Researcher: The target is a bacterial GP-PDE domain-containing protein: MTRCTLFAHRGSKTLAPENTLSAFQAALDHGINWIETDVDILGDGTPIIMHDTALDRTTNHPGSYYDLTAEDLDDIDAGSWFSTDFAGEKVPTFAELIRFMNEHELNANIEIKSNEQGKKQTLTLIDNVIAELEHLDPARKVIVSSFNHVLLSIFKQRAPKLPVGCLYETVALYDDWKSMLELVGADYIHPEDSYLTKQRVDAFHAAGFGINAWTVDDPGRANQLANWGVDGVISNCPERLKGIAGAVSEK

The starting binder is a nanobody: EVQLVESGGGLVQPGGSLRLSCAASGFTFSRYDMGWFRQAPGQEREFVALIIRGGRTTDYEDSAKGRFTISRDNAKNTVYLQMNSLKPEDTGVYFCAAGRLFLTRDANAKYWGQGTQVTVSS

The two are predicted to dock like this:
């Protein structure tokens, strides 16, 4: 039976506020044991789980978090924007995610954001993520990904035993993808689903790379990708995709 | 039918070398992560080494670092474990393992071989 891994995009974000422990728990409650999530860094060097470079869309706090400390998170509500049932939900720290993963046997595709503050903060983000990953139970599975392939190359050099995946938007996926992936030391390519073809999938596999496509919510498309041998799909609603081509969520 | 067949085990003196091989069939080898585990009598099966598809990422248990090298040949559907500077504590049955997102040190692989005996003694 062909297996295709389902990743809950920022958790089960249709069921709970994105990138919160509640969204990760919602994925687990539906038998989805892999999430995709986003990591950036506070002003004090604390890595946090957050997709945007500002807090406005997913919290009650305006503006950037680059000047905040871990103590400031205590006053930030990351759930009320989604519904009143989640009032008081917190922005998780990366350390809190690691503990949650160990406690609940959760695996993760961890996207390191291309930090906008320059080289020093980007290197701090890399090092602090690596340091926190040292606390992960040996049984937990992780893939580290980024749209910033220079960042990812540095990450791979500093943590060579961790698998990495290069994220690509369709418009940026040029013919030099093999050279780029090899220079980074990537194990995976994470292409945008838009215009992804079987010929492209076959080429990635022939070059020795795993493939995790994003963002795939249509069951018909997810099944097509699985039949082509795509290794995983990142979905906003993975609970609706559990029947595709032998899809499983492995512990 | 998936098969993983180990070979290359045997009796060796401390400080010696062995090369284990695992021939795979019944699945698309190049799309799987591969690993080696060992089991001493009365012990649980323990992680030795893994190699991710494409062969670019490897990991080793602490005592194996610098002594053991895992490699793969996708054209031959074979994974290898080169074991140098062998010690009596390396004695055990060595199992080949395969999984698609098989990235962990625990014995949670989808497919297992039958094992090959490695004995290191004077």
């Amino acid at each position: 039976m062909t297996r295709c891994t389902l990743f809950a995009h920022r958790g089960s974000k249709t069921l709970a506020p994105e990138n919160t422990l509640s969204a990760f728990q919602a994925a687990l409650d539906h038998g989805i044991n892999w999430i995709e999530t986003d990591v950036d860094i506070l002003g004090d060097g604390t890595p946090i789980i957050m997709h945007d470079t500002a807090l406005d869309r997913t919290t009650n706090h305006p503006g950037s978090y680059y000047d905040l400390t871990a103590e400031d998170l205590d006053d930030i509500d990351a759930g009320s924007w989604f519904s009143t049932d989640f009032a008081g939900e917190k922005v998780p720290t990366f350390a809190e995610l690691i503990r949650f993963m160990n406690e609940h046997e959760l695996n993760a595709n961890i996207e390191i954001k291309s930090n906008e503050q320059g080289k020093k903060q980007t290197l701090t983000l890399i090092d602090n993520v690596i340091a926190e990953l040292e606390h992960l139970d040996p049984a937990r599975k992780v893939i580290v990904s980024s749209f910033n392939h220079v960042l990812l190359s540095i990450f791979k050099q500093r943590a060579p035993k961790l698998p990495v995946g290069c994220l690509y938007e369709t418009v940026a996926l040029y013919d030099d993808w093999k050279s780029m992936l090899e220079l980074v030391g990537a194990d995976y390519i994470h292409p945008e689903d838009s215009y992804l073809t079987k010929q492209r999938v076959d080429a990635f596999h022939a070059a020795g790379f795993g493939i995790n496509a994003w963002t795939v919510d249509d069951p018909g498309r997810a099944n097509q990708l699985a039949n082509w041998g795509v290794d995983g799909v990142i979905s906003n609603c993975p609970e609706r995709l559990k029947g595709i081509a032998g899809a499983v969520s492995e512990k | 039918e998936v098969q993983l067949v180990e070979s290359g085990g045997g009796l060796v003196q401390p400080g010696g070398s062995l090369r284990l091989s695992c021939a795979a069939s019944g699945f698309t080898f190049s799309r799987y992560d591969m690993g080696w585990f060992r089991q001493a009598p009365g012990q649980e099966r323990e992680f030795v080494a893994l190699i991710i598809r494409g062969g670019r990422t490897t990991d080793y248990e602490d005592s194996a670092k610098g002594r053991f090298t895992i490699s793969r040949d996708n054209a031959k559907n074979t994974v290898y474990l080169q074991m140098n500077s062998l010690k009596p504590e390396d004695t055990g049955v060595y199992f080949c393992a395969a999984g698609r997102l098989f990235l962990t040190r625990d014995a949670n692989a989808k497919y297992w071989g039958q094992g090959t005996q490695v004995t290191v003694s004077s």

How does it sit, numbering each chain sequentially rather than by an antibody scheme?

Modeller: The structures and outcomes here are all computed, with no assay behind them. In CDR1, R31 lies against target H205 and G229. CDR2 meets a charged patch that includes target K156, E182 and D187. CDR3 stretches from target R3 across W34 and Y188 to P138, A139 and K141. This design is our first reference.

Researcher: Binder R56 forms a salt bridge with target E182 and touches F209, while binder T57 hydrogen-bonds to target K156 and D187. Does R56K/T57V raise predicted binding, lower it or leave it unchanged?

Modeller: It lowers it sharply, and the mutant has no reliable pose. Lysine has less reach than arginine and valine lacks threonine's hydroxyl, so either change could be responsible.

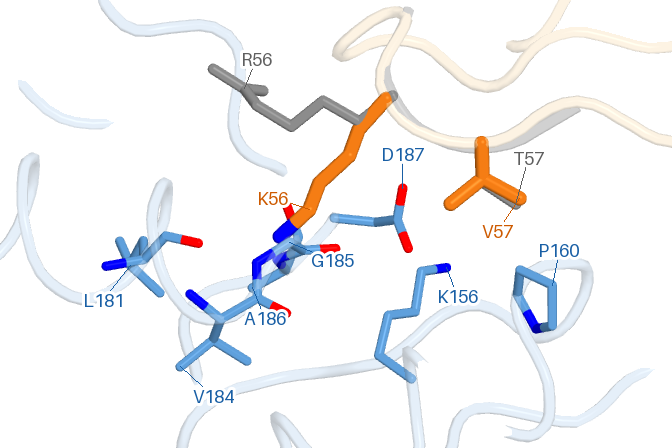
R56K/T57V is laid onto the reference pose, with old side chains gray, new ones orange and target residues, including K156 and D187, blue. Dashes in these pictures mark polar contacts in a single prediction; the description keeps to bonds found in a majority of the models.

Researcher: T57Y/K110D replaces that threonine along with binder K110, which sits against the like-charged target R3. Would you expect weaker binding?

Modeller: Yes, far weaker binding is expected, and the nanobody cannot be placed with confidence. Tyrosine may be too bulky for threonine's niche, though this pair doesn't separate the changes.

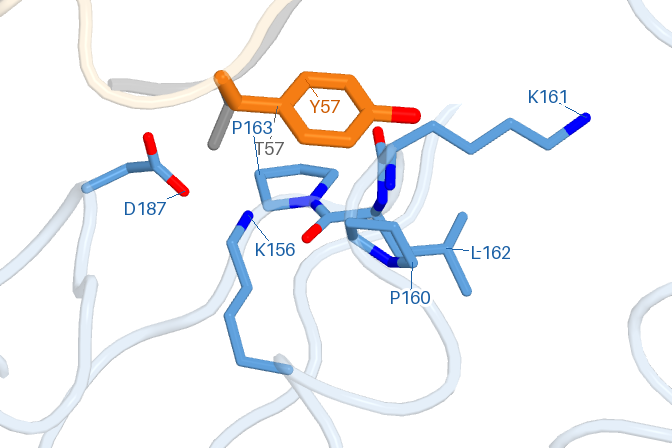
T57Y is overlaid on the reference pose near target K156, K161 and D187.

Researcher: Binder L101 rests on target T5, W34 and Y188. Is T57Y/L101R a predicted improvement?

Modeller: No, it's a large step backward, again without a dependable pose. Besides the possible trouble with tyrosine, arginine would bring charge to a largely nonpolar surface.

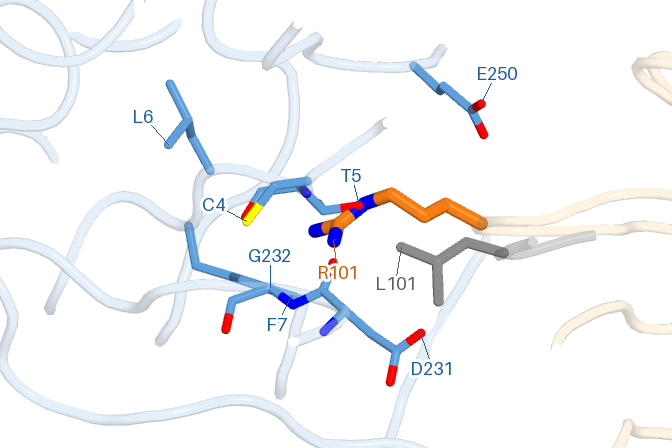
L101R is superimposed on the reference pose beside target T5, F7 and D231.

Researcher: Binder D106 touches target A139. How would you classify the effect of D106M?

Modeller: Predicted binding is greatly decreased, and no clear pose emerges. That modest contact doesn't explain so large a loss.

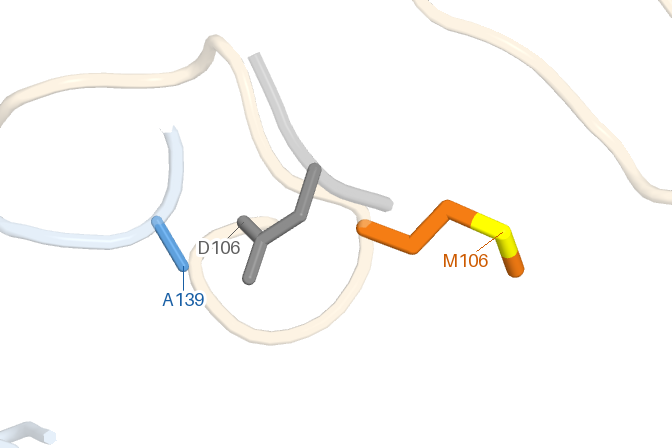
D106M is laid onto the reference pose next to target A139.

Researcher: Binder R100 hydrogen-bonds to the backbone of target R3 and forms a salt bridge with D231. Should we anticipate poorer binding from R100F?

Modeller: No, much better binding is predicted, and this mutant becomes the reference. F100 packs against target R3, while binder R31 takes up a salt bridge with target D231. The ring probably suits R3 better than another positive charge does, and D231 keeps its charge partnered.

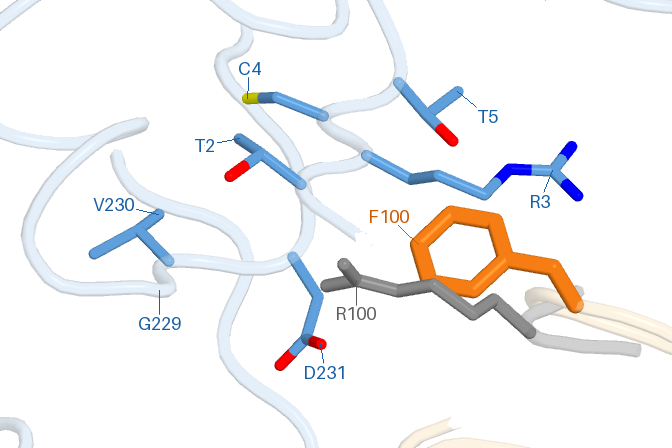
R100F is shown with target R3, T5 and D231.

Researcher: Binder L101 now touches target W34 and Y188, and its backbone hydrogen-bonds to that tyrosine. Does L101M improve on the reference?

Modeller: Yes, it's a predicted improvement and is carried forward. M101 contacts target T5, F7 and D231 as well as W34 and Y188. Unbranched, flexible methionine seems to fit this partly aromatic surface more fully.

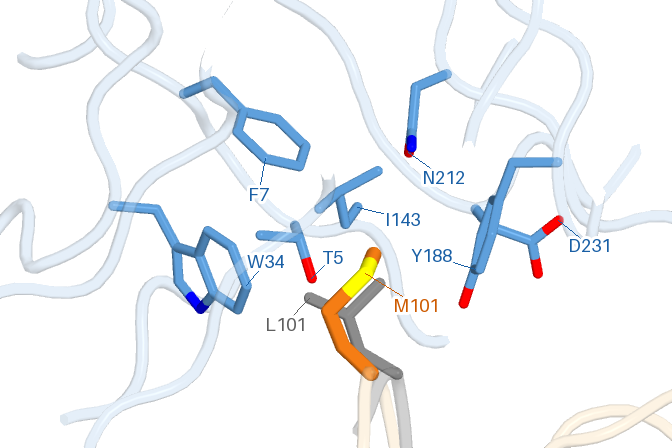
L101M appears among target T5, F7, W34 and Y188.

Researcher: Binder Y32 only grazes target M1 and R3. With Y32T, is modelled binding increased, decreased or unchanged?

Modeller: Essentially unchanged, so the reference keeps tyrosine. T32 makes no lasting contact, and its neighbours shift: binder M101, for instance, trades target T5 for R3. The tyrosine apparently contributes little in this design.

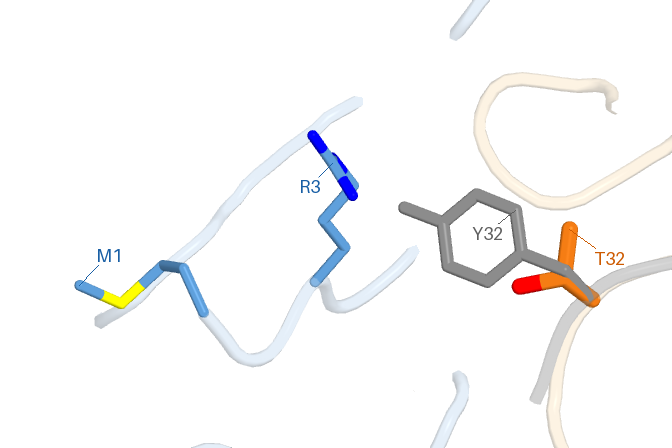
Y32T is shown beside target M1 and R3.

Researcher: Besides meeting target E182 and F209, binder R56 now hydrogen-bonds to the backbone of target A207 and G208. Would R56P be expected to bind less well?

Modeller: Yes, far less well, with no trustworthy pose predicted. Proline cannot supply those polar interactions and may also distort CDR2.

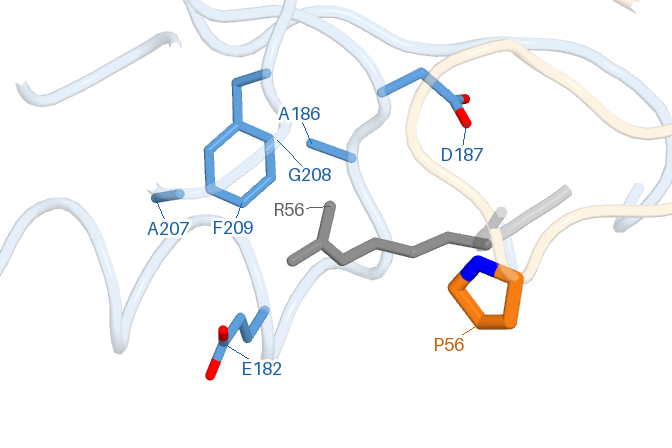
R56P is overlaid on the reference pose near target E182, A207, G208 and F209.

Researcher: Binder I52 leans on target D187. Is I52S an improvement?

Modeller: No, the prediction is a step backward. S52 gains a hydrogen bond to target D187, while binder R56 picks up contact with target G185 and loses its bond to A207. The new hydrogen bond probably fails to repay the loss of isoleucine's packing.

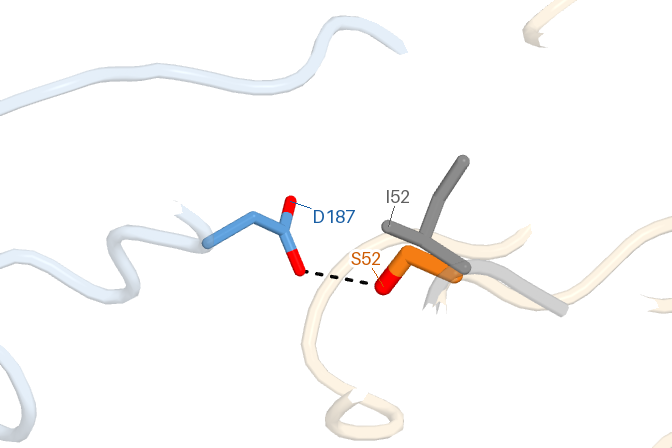
I52S is shown with target D187.

Researcher: Binder R31 and R53 both form salt bridges with target D231. The former also bonds to the target backbone at R3 and G229, and the latter touches target Y188 and G210. Which way does R31E/R53M move binding, if at all?

Modeller: Predicted binding falls steeply. M53 retains the packing, but neither position now pairs with target D231, and E31 puts a negative charge beside it while losing the backbone bonds. Replacing attraction with repulsion is the likely cause, though each change's share is unknown.

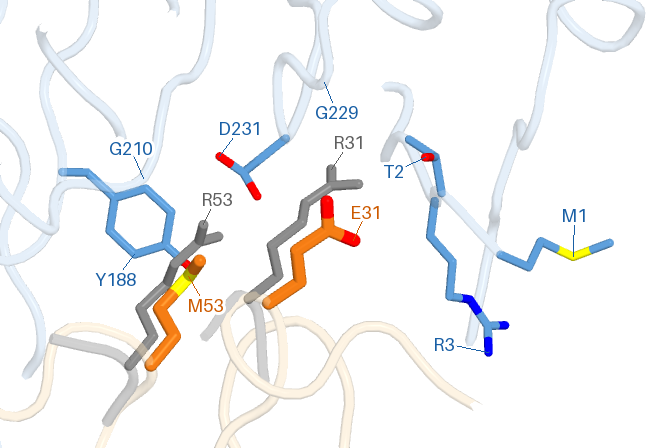
R31E/R53M appears with target R3, Y188, G210, G229 and D231.

Researcher: Binder G99 has no consistent contact with the target. Is G99E an advance on the reference?

Modeller: Yes, predicted binding improves, and the reference takes on this change. E99 forms a salt bridge with target K141, and the backbone of binder M101 bonds to the same lysine. That plausibly outweighs some lost packing by binder F102 and T104.

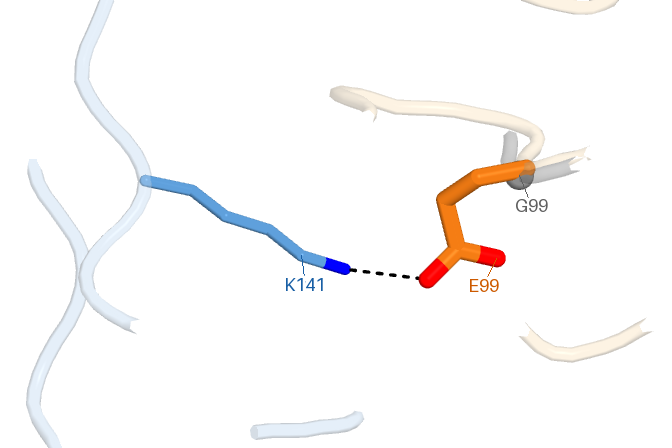
G99E is shown beside target K141.

Researcher: Binder D106 now lies against target P138 and A139. Would you anticipate weaker binding with D106A?

Modeller: No, comparable binding is anticipated, and the reference stays. A106 still touches target A139, and binder F102 regains contact with target K141. The charge at 106 appears dispensable here.

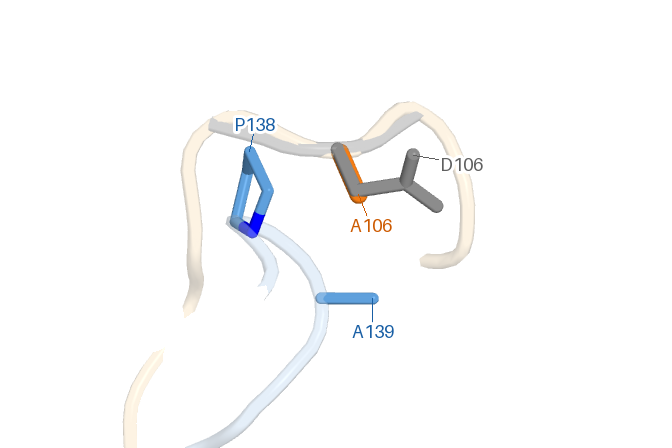
D106A is shown with target P138 and A139.

Researcher: E99R replaces the binder glutamate paired with target K141. Is binding predicted to rise, fall or hold?

Modeller: To fall a long way. R99 finds a salt bridge with target E250 but brings positive charge close to K141, and binder M101 loses its bond to that lysine and its contact with target T5. With glutamate ahead of both glycine and arginine, the position appears to favor negative charge.

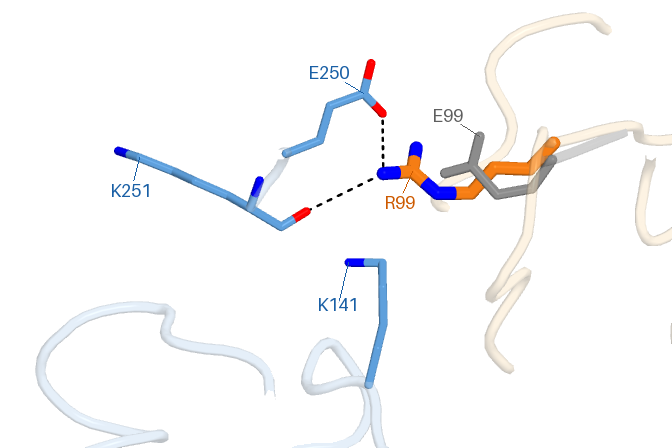
E99R appears near target K141, E250 and K251.

Researcher: Binder F102 contacts target W34, I143, P163 and Y188. Binder K110 pairs with target E250 but remains close to R3. Is F102V/K110D an improvement?

Modeller: Yes, a predicted improvement, and it becomes the reference. V102 sits against target W34, K141, I143 and P163, and D110 forms a salt bridge with target R3. Binder Y32 also bonds to that arginine, while binder M101 gains target I143 but lets go of Y188 and K141. Turning repulsion into attraction at R3 may help, though neither change is tested alone. K110D is at least tolerated here, which casts more suspicion on T57Y in the earlier pair.

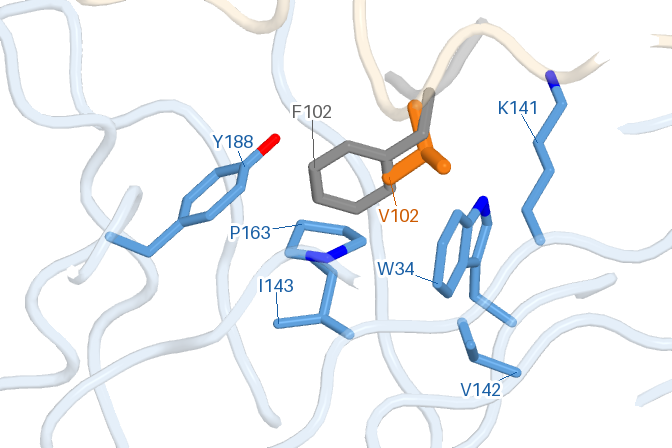
F102V is shown among target W34, K141, I143, P163 and Y188.

Researcher: In this reference, binder D106 touches just target A139. How would you classify D106F?

Modeller: Predicted binding is about unchanged, so aspartate stays. F106 keeps that contact, and binder R56 loses its bond to target G208. Since alanine and phenylalanine are both tolerated, neither size nor lost charge readily explains D106M, which belongs to a different background.

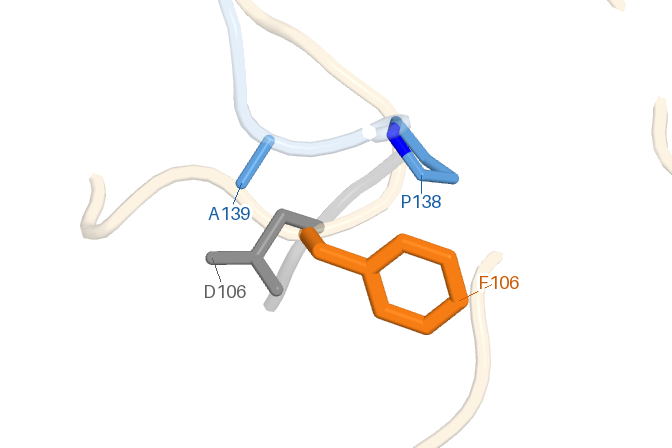
D106F appears beside target P138 and A139.

Researcher: Binder T57 bonds to target K156 and D187 and touches K161, while binder F100 lies on target R3 and D231. Would T57S/F100L be expected to bind less well?

Modeller: Yes, weaker binding is expected. S57 keeps the hydrogen bonds but loses target K161, and L100 keeps target R3 but loses D231. Binder I52 gains contact with target P163, and binder R56 drops its bond to target G208. The smaller side chains probably pack less completely, but either could account for the decline.

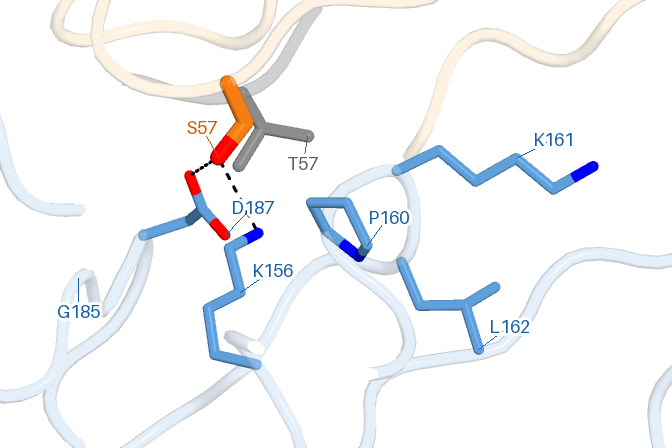
T57S is shown with target K156, K161 and D187.

Researcher: Which design ranks best overall?

Modeller: The one carrying G99E/R100F/L101M/F102V/K110D. Its interface is confidently modelled, and it is predicted to bind far better than the start. Its sequence is: EVQLVESGGGLVQPGGSLRLSCAASGFTFSRYDMGWFRQAPGQEREFVALIIRGGRTTDYEDSAKGRFTISRDNAKNTVYLQMNSLKPEDTGVYFCAAEFMVLTRDANADYWGQGTQVTVSS

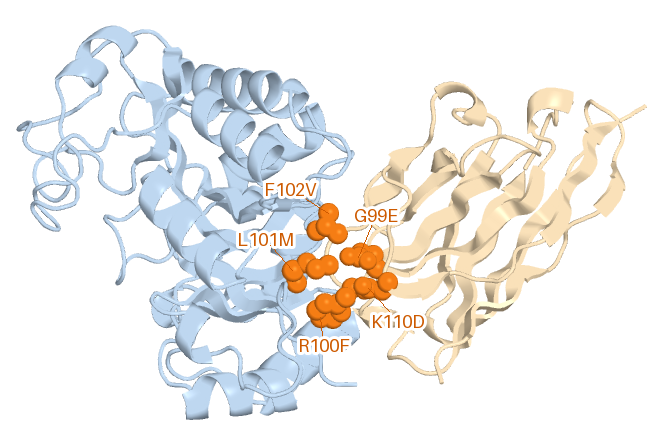
The whole final complex shows the target in pale blue and the binder in pale orange, with side chains that differ from the start as orange spheres.

Researcher: What does this target want from a binder?

Modeller: The predictions favor a nonpolar centre in CDR3, flanked by charges that complement the target. Binder position 100 does best with an aromatic ring against target R3, and 101 with a flexible methionine against target F7 and W34. An acid at binder 99 suits target K141. Binder V102 near target I143 and binder D110 facing target R3 are favored as a pair.

In the other loops, they favor keeping binder R31 and R53 beside target D231, binder R56 reaching target E182, binder I52 packed on target D187, and the small, hydroxyl-bearing binder T57 at target K156 and D187. The evidence for 31, 53 and 57 comes only from combined changes. Binder positions 32 and 106 show no gain from the changes tried, and methionine at 106 brings an unexplained loss.

The predictions argue against placing like charges beside target K141 or D231, putting proline at binder 56, or giving up packing at binder 52 for a hydrogen bond. More tentatively, they also disfavor a bulky ring at binder 57 and a positive charge at binder 101.